The binder covers a surface of the Sphingomonas peptidase inhibitor I78 family protein that is built mostly from two loops, bordered by a few strand residues and the edge of a helix. The patch mixes nonpolar side chains with arginines and aspartates.

Target sequence: MKLILGTSLPLLLLSACAMDGPPQRPGPPRACNADPAQQFIGRPGSARTVASAKRRAGARTVRRITPGMMVTMDFRADRLNVYVDAQGRVERLSCG

Starting antibody Fv: VH: QVQLQESGPGLVKPSETLSLTCTVSGFLSRNDFFHWVRQAPGKGLEWLGVISYDGDTAYNTPFTSRLTISVDTSKNQFSLKLSSVTAADTAVYYCARSESGSALHWGQGTLVTVSS VL: EIVLTQSPDFQSVTPKEKVTITCRASQSVDNFLHWYQQKPDQSPKLLIKHASTLESGIPSRFSGSGSGTDFTLTINSLEAEDAATYYCQQGLEAPFTFGQGTKLEIK

This is the structural model for those sequences.
């Protein structure tokens, strides 16, 4: 709630929201949060969708995981995993 | 406030399977990660493995052949099974919870002794 | 595997003095470095998360600093109740390793 609040209040400012909040300086390294990325379930797992999911999760890296794909067992705090089904649609998103 | 409570037998015979359950009170989310950590008497902390809310696991290298971690989100529980135990597996076992990349919040710990 | 090395292994300290404990990581962990306090027969308790953020309920005499590979836990005015073993832990990538611990005793 944020930033702009010079007027009526339930409105303000600091949106993390904020489409207009400028990114000024490198922030601290980002932990991945998969909650904002859940909106992408059901969408085609295109490169654009995967990149958008990464941004919404705040992740530094992302991997797109297809059925049967071998993945590393390394669990990273800053990585989003985007699992797609056999039709290439996003079925699950998790950090790790 | 989330709390964790370990349960399971305190005595296990050599060559058998050590089995523990951690019950998590409070709200769980998809960003939760559930860990097992142990501490042999007089020694430091040893991380064993983690399971995500969705059931994805990672295990510390020495335990990959003997350790299984599972989660049941409908019961707010996660568990550890460590097969083929020896006296070297005698330790206090802790369950712990973290959010992604965040620090651990610990259960009370339970001593498991491996002895004939 | 990321190795964390604490220093010193052991320290005997007079109350009210400043205590500094270091943790060095074998490769960068960014700010995913956490500090825990463990008293005899108790589970570890979170003190500092993400290198420098004080956990709720922890006295302000505790502070943390550093990023990347070099981290410091500071107790600015030691109290008797601070006698314990302190561990650092990296939370960036599995295995989520711990330092070997630093035992503090009161003189």
């Amino acid at each position: 709630m944020k930033l702009i609040l010079g007027t009526s209040l339930p409105l303000l400012l600091l949106s993390a929201c904020a489409m207009d909040g400028p990114p000024q300086r490198p922030g601290p390294p980002r932990a991945c949060n998969a909650d904002p990325a859940q909106q992408f379930i059901g969408r085609p797992g295109s490169a654009r969708t995967v990149a958008s999911a990464k941004r919404r999760a705040g992740a530094r890296t992302v991997r797109r995981i297809t059925p049967g794909m071998m993945v590393t067992m390394d669990f990273r705090a800053d990585r989003l995993n985007v699992y797609v089904d056999a039709q290439g649609r996003v079925e699950r998103l998790s950090c790790g | 406030q989330v709390q964790l409570q370990e349960s399971g037998p305190g005595l296990v015979k050599p060559s058998e399977t050590l089995s523990l359950t951690c019950t998590v009170s409070g709200f769980l989310s998809r960003n939760d990660f559930f860990h097992w950590v142990r501490q042999a008497p007089g020694k430091g902390l040893e991380w064993l493995g983690v399971i995500s809310y969705d059931g994805d696991t990672a295990y510390n290298t020495p335990f990959t052949s003997r350790l299984t971690i599972s989660v049941d989100t409908s019961k707010n529980q996660f568990s550890l099974k460590l097969s083929s135990v020896t006296a070297a597996d005698t330790a206090v076992y802790y369950c712990a919870r973290s959010e992604s990349g965040s620090a651990l919040h610990w259960g009370q710990g339970t001593l498991v002794t491996v002895s004939s | 595997e990321i190795v964390l090395t604490q220093s010193p292994d052991f320290q005997s300290v007079t109350p009210k003095e400043k205590v500094t404990i270091t943790c060095r990581a074998s490769q960068s962990v960014d700010n995913f470095l956490h500090w825990y306090q463990q008293k005899p027969d108790q589970s570890p308790k979170l003190l500092i998360k993400h290198a420098s953020t004080l956990e709720s309920g922890i006295p302000s005499r505790f502070s943390g600093s550093g990023s990347g590979t070099d981290f410091t836990l500071t107790i600015n005015s030691l109290e008797a109740e601070d006698a314990a073993t302190y561990y650092c832990q990296q939370g960036l990538e599995a295995p989520f390793t711990f330092g070997q611990g630093t035992k503090l005793e009161i003189k």

HC and LC mark the binder's heavy and light chains, each numbered sequentially rather than by an antibody scheme, and residues without a chain label belong to the target. All structures and binding effects described here come from computation, not experiment.

In the starting design, which is the initial lead, target Phe75 lies among HC Phe33, HC Val50, HC Ser52, HC Asp56, HC Ala58 and LC Phe96. HC Asp54 and HC Asp56 form salt bridges with Arg92, as LC Asp30 does with Arg60 and LC Glu93 with Arg76.

Trial 1 combines HC Ser52Thr and HC Asp56Asn in CDR-H2, and the pair is predicted to be tolerated, with no clear change. Both positions still touch Phe75, but the neutral asparagine gives up the salt bridge to Arg92. LC Ala94 trades its backbone hydrogen bond with Phe75 for contact with Asp74, and LC Glu93 comes close to that same acid. The mutations could be individually neutral or could offset each other. Neither is kept.

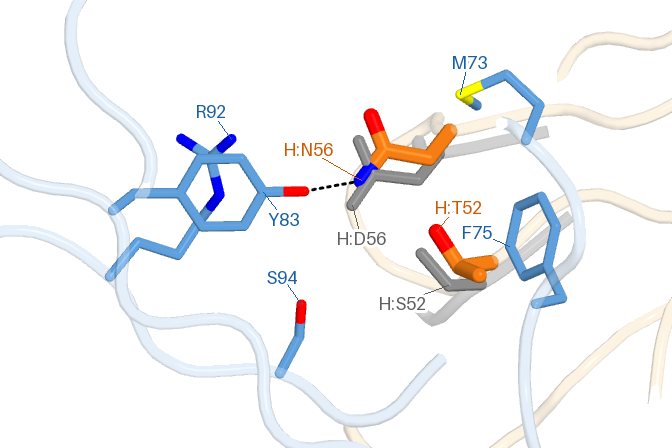
HC Ser52Thr and HC Asp56Asn beside Phe75 and Arg92, with old side chains in gray, new ones in orange and target residues in blue. The close-ups each come from a single predicted structure, whose polar contacts are dashed; a bond that most other predictions lack is treated as absent in the text.

Trial 2 makes HC Arg30Asn and HC Asn31Tyr in CDR-H1, and the modelled interaction gets much weaker. In the current lead, HC Arg30 rests against Gln38, while HC Asn31 hydrogen bonds to Asn33, Asp35 and the backbone of Ala34. The variant cannot be placed reliably on the target. A bulky tyrosine may be unable to reproduce the small amide's polar network, though the two mutations cannot be judged separately.

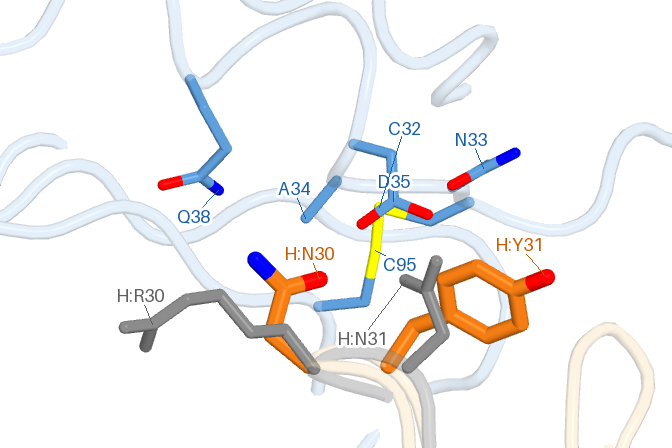
HC Arg30Asn and HC Asn31Tyr, laid onto the earlier design's pose, near Asn33, Ala34, Asp35 and Gln38.

Trial 3 pairs LC Phe32Met in CDR-L1 with LC Phe96Trp in CDR-L3, giving a design that is less likely to bind, by the model. LC Phe32 lies across Ala31 and Ala77, whereas methionine reaches only Ala31. The tryptophan keeps contact with Phe75, but HC Ala58 loses its own. Poorer coverage of the alanines, crowding around Phe75, or both could be responsible.

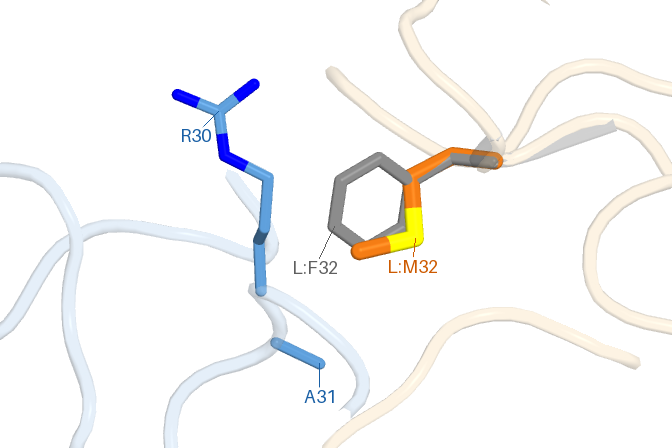
LC Phe32Met near Arg30 and Ala31, with the old binder laid onto the new pose.

Trial 4, LC Asp30Leu in CDR-L1, is predicted to be damaging. The aspartate pairs with Arg60 but also sits near the like-charged Asp78. Leucine removes both the attraction and the repulsion and simply leans against Arg60. The salt bridge appears to be worth more than the relief from the neighbouring acid.

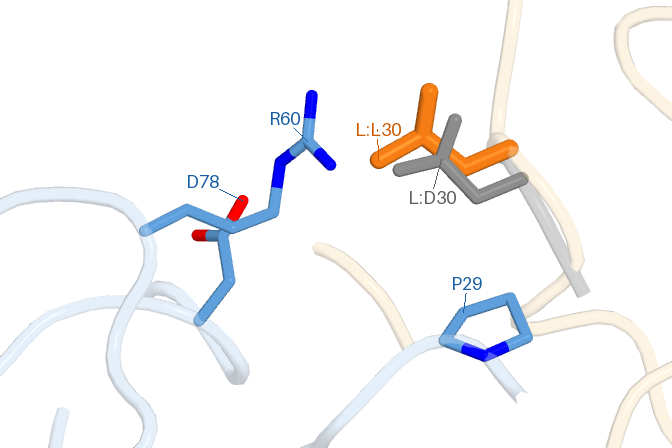
LC Asp30Leu with Pro29, Arg60 and Asp78.

Trial 5 introduces HC Asp56Phe, and the modelled interaction gets weaker. The new ring lies against Tyr83 and Arg92, replacing the aspartate's contact with Phe75 and its salt bridge to Arg92. Aromatic packing seems not to repay those losses.

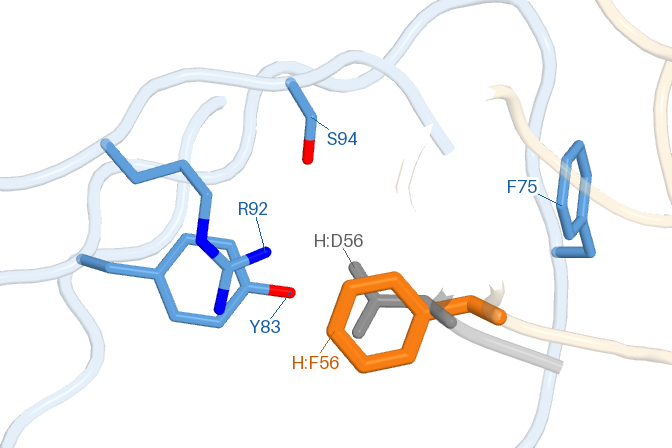
HC Asp56Phe among Phe75, Tyr83 and Arg92.

With LC Gly91Trp in CDR-L3, the design in trial 6 is far less likely to bind, by the model. The glycine only grazes Ala77, and the tryptophan variant yields no dependable bound structure. Light contact need not mean free space: there is probably no room for an indole here, or the loop may rely on glycine's backbone flexibility.

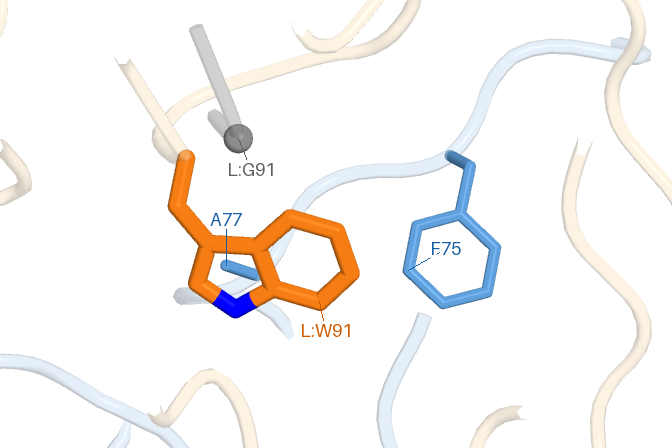
LC Gly91Trp near Phe75 and Ala77.

Trial 7 tests HC Ser52Thr alone, which is predicted to be advantageous. Both residues touch Phe75, but threonine adds a methyl group while keeping the hydroxyl, plausibly making a snugger fit against the ring. The gain comes even though LC Ala94 loses its backbone hydrogen bond to Phe75 and LC Glu93 approaches Asp74. It also suggests that HC Asp56Asn cancels this benefit in trial 1. This variant becomes the current lead.

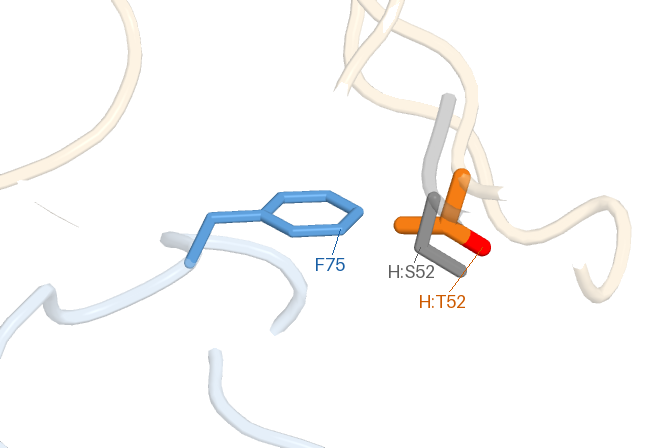
HC Ser52Thr next to Phe75.

Trial 8 adds LC Phe32Tyr to the current lead and weakens the modelled interaction. The tyrosine contacts Asp78 instead of Ala31 and Ala77. The two alanines offer a small nonpolar surface, which may suit a plain ring better than one carrying a hydroxyl.

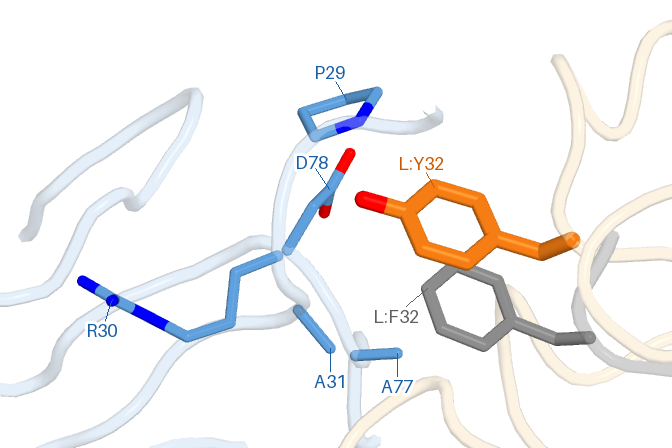
LC Phe32Tyr with Ala31, Ala77 and Asp78.

In trial 9, HC Ser100Asn in CDR-H3 accompanies LC Phe32Tyr, and the combination is predicted to be damaging. HC Ser100 hydrogen bonds to the backbone of Ala77, whereas the asparagine turns to Asn33 and the backbone of Ala34. HC Asn31 loses its bonds to those same partners, which suggests competition between the two amides. The tyrosine keeps both alanine contacts, touches Asp78 and bonds to the Cys32 backbone. Elsewhere some packing is gained, but HC Asp56 loses its salt bridge to Arg92, and HC Arg30 nears that positive charge. The new contacts apparently fail to make up for the disrupted ones.

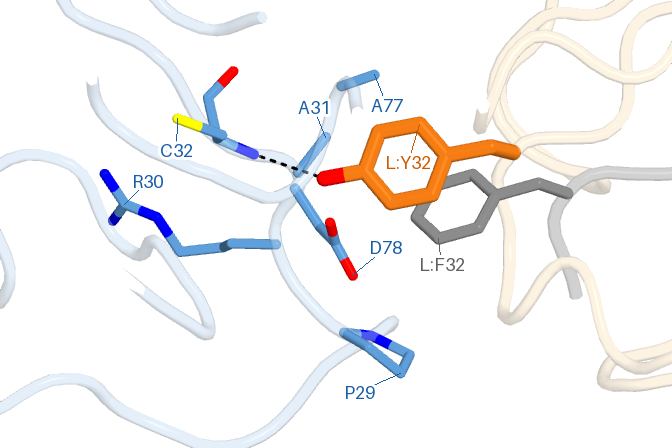
LC Phe32Tyr beside Ala31, Cys32, Ala77 and Asp78.

Trial 10 makes LC Ala94Tyr in CDR-L3, a mutation predicted to be severely damaging. In the current lead, the alanine sits against Asp74 and the two backbones share a hydrogen bond. No trustworthy placement emerges for the variant. Such a close approach of main chains likely leaves too little space for a large ring.

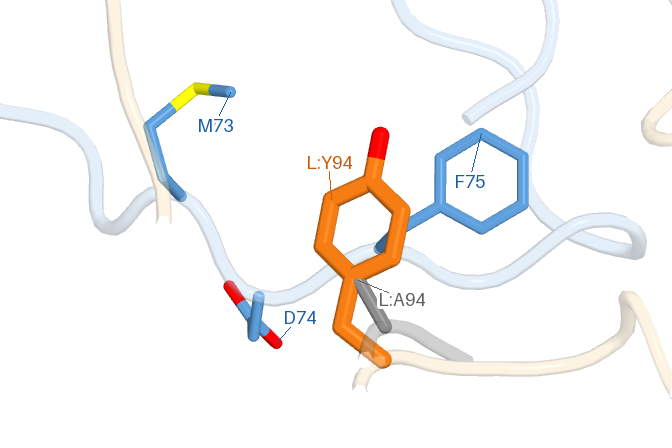
LC Ala94Tyr near Met73, Asp74 and Phe75.

Trial 11 combines HC Ser29Asn in CDR-H1 with HC Ser100Val, and the modelled interaction gets stronger. Valine exchanges the serine's hydrogen bond for nonpolar contact with Ala77 and Cys95. LC Glu93 gains packing against Arg76, while HC Asn31 loses its hydrogen bonds to Asn33 and Ala34. HC position 29 has no lasting contact with the target in either form, so the valine is the likelier contributor, although it is not tested alone. Both mutations are carried forward in the current lead.

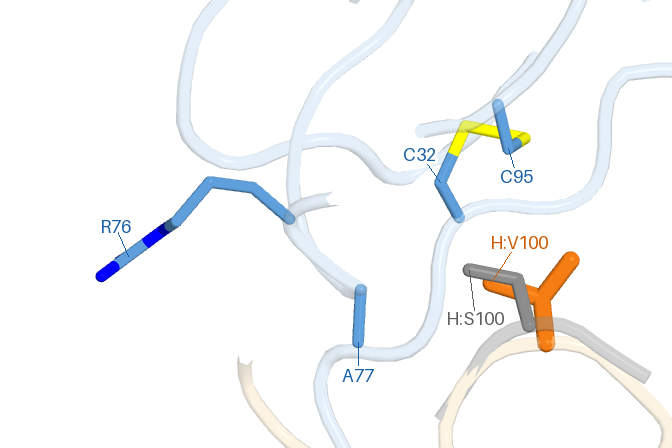
HC Ser100Val with Cys32, Arg76, Ala77 and Cys95.

Trial 12 brings together HC Glu99Phe in CDR-H3 and LC Phe32Tyr, and by the model this design is less likely to bind. Neither side chain at HC position 99 engages the target consistently. The tyrosine keeps Ala77 but exchanges Ala31 for Pro29, and HC Asp56 gains contact with Phe75. Uncovering Ala31 may contribute, though an indirect effect of replacing the glutamate cannot be excluded.

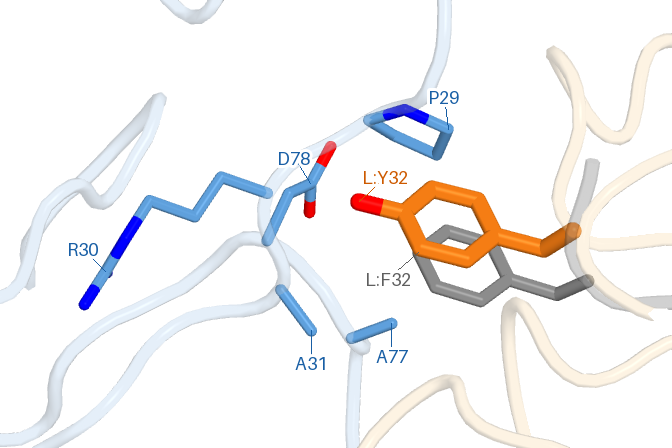
LC Phe32Tyr among Pro29, Ala31 and Ala77.

Trial 13 couples HC Glu99Phe with the reversion HC Val100Ser, and the modelled interaction becomes weaker. The phenylalanine touches Asn33, the serine bonds to the Cys32 backbone, and HC Asn31 recovers its bonds to Asn33 and Ala34. Lost are the valine's packing against Ala77 and Cys95 and that of LC Glu93 against Arg76. This fits a preference for nonpolar contact at HC position 100, with the caveat that HC Glu99Phe may carry its own cost.

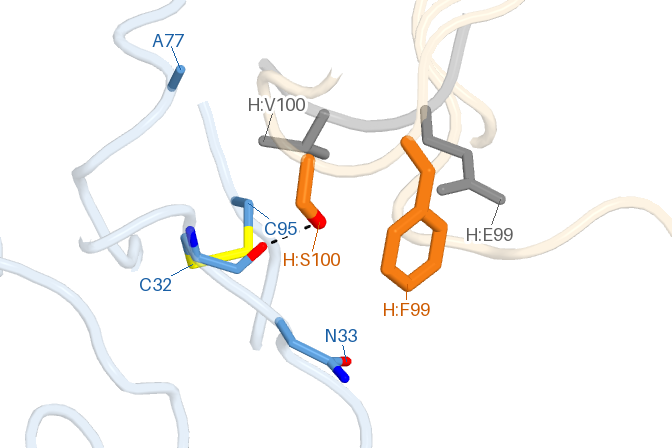
HC Glu99Phe and HC Val100Ser near Cys32, Asn33, Ala77 and Cys95.

In trial 14, HC Asp56Asn and HC Glu99Phe together make the design much less likely to bind, by the model. The asparagine retains the aspartate's contact with Met73 and adds Phe75, but the salt bridge to Arg92 is gone. The phenylalanine finds no regular partner. A penalty for losing the charge agrees with trials 1 and 5, yet the contacts do not explain why this drop is so large.

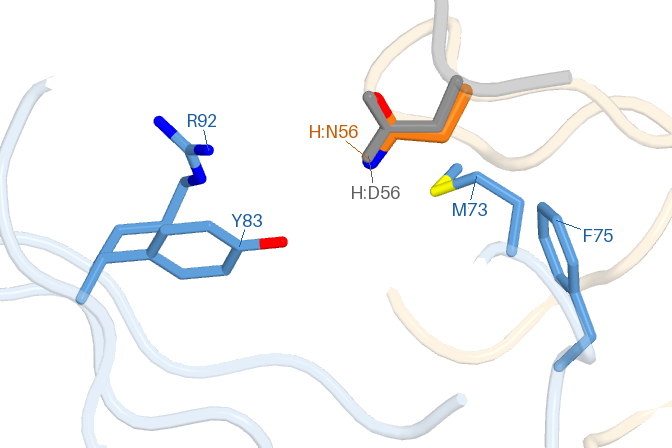
HC Asp56Asn beside Met73, Phe75 and Arg92.

Trial 15, HC Ala58Arg in CDR-H2, leaves the modelled interaction about as strong as before. Arginine preserves the contact with Phe75 and extends to Met73, touching it and hydrogen bonding to its backbone. LC Asp30 also picks up Pro29. The cost of ordering and partly burying a long charged side chain may cancel these additions. The current lead keeps its alanine.

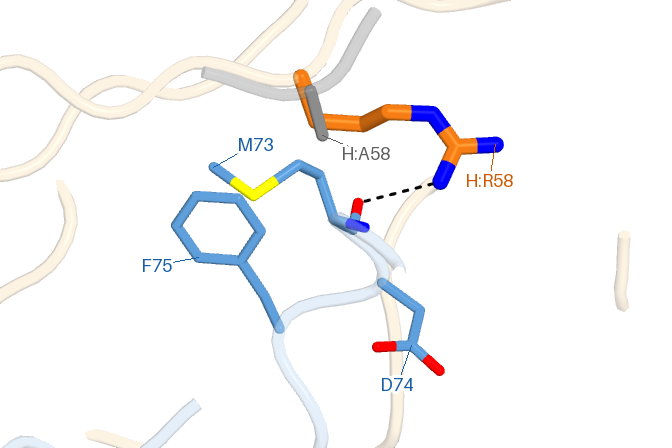
HC Ala58Arg with Met73, Asp74 and Phe75.

Trial 16 places LC Phe32Tyr alone on the current lead, where it is predicted to be damaging. The ring holds on to Ala77 and loses Ala31, so this mutation could by itself account for trial 12. Tyrosine's contacts vary between designs, and it covers both alanines in trial 9, so lost packing may not be the whole explanation. The hydroxyl may simply be awkward to accommodate here.

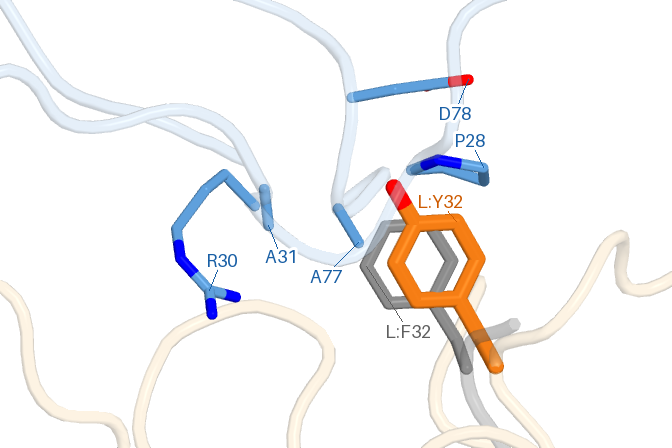
LC Phe32Tyr near Pro28, Ala31, Ala77 and Asp78.

The best design overall is that of trial 11, carrying HC Ser29Asn, HC Ser52Thr and HC Ser100Val. By the model it is far more likely to bind than the starting design, and its interface is predicted with moderate confidence.

Final sequence: VH: QVQLQESGPGLVKPSETLSLTCTVSGFLNRNDFFHWVRQAPGKGLEWLGVITYDGDTAYNTPFTSRLTISVDTSKNQFSLKLSSVTAADTAVYYCARSEVGSALHWGQGTLVTVSS VL: EIVLTQSPDFQSVTPKEKVTITCRASQSVDNFLHWYQQKPDQSPKLLIKHASTLESGIPSRFSGSGSGTDFTLTINSLEAEDAATYYCQQGLEAPFTFGQGTKLEIK

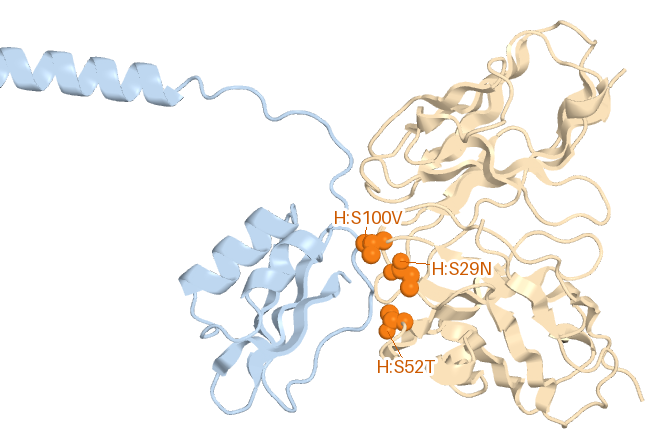
The whole final complex, with the target in pale blue, the binder in pale orange and the side chains that differ from the start as orange spheres.

The predictions favor a binder that surrounds Phe75 with aromatic and compact side chains: HC Phe33, HC Val50, HC Thr52, HC Ala58 and LC Phe96. Threonine at HC position 52 is the one gain shown in isolation, while HC position 58 accepts arginine without benefit. Around Ala77 they favor nonpolar contact, with phenylalanine at LC position 32 bridging to Ala31 and, less certainly, valine at HC position 100 reaching Cys95.

Acids are preferred opposite the target's arginines, HC Asp56 for Arg92 and LC Asp30 for Arg60. HC Asp54 and LC Glu93 make similar pairs, although neither is varied. The predictions also support keeping HC Asn31, which bonds to Asp35, and small residues at LC positions 91 and 94. They argue against large aromatics at those two LC sites, tyrosine at LC position 32, replacing HC Arg30 and HC Asn31 together with asparagine and tyrosine, and trading a salt bridge for extra packing.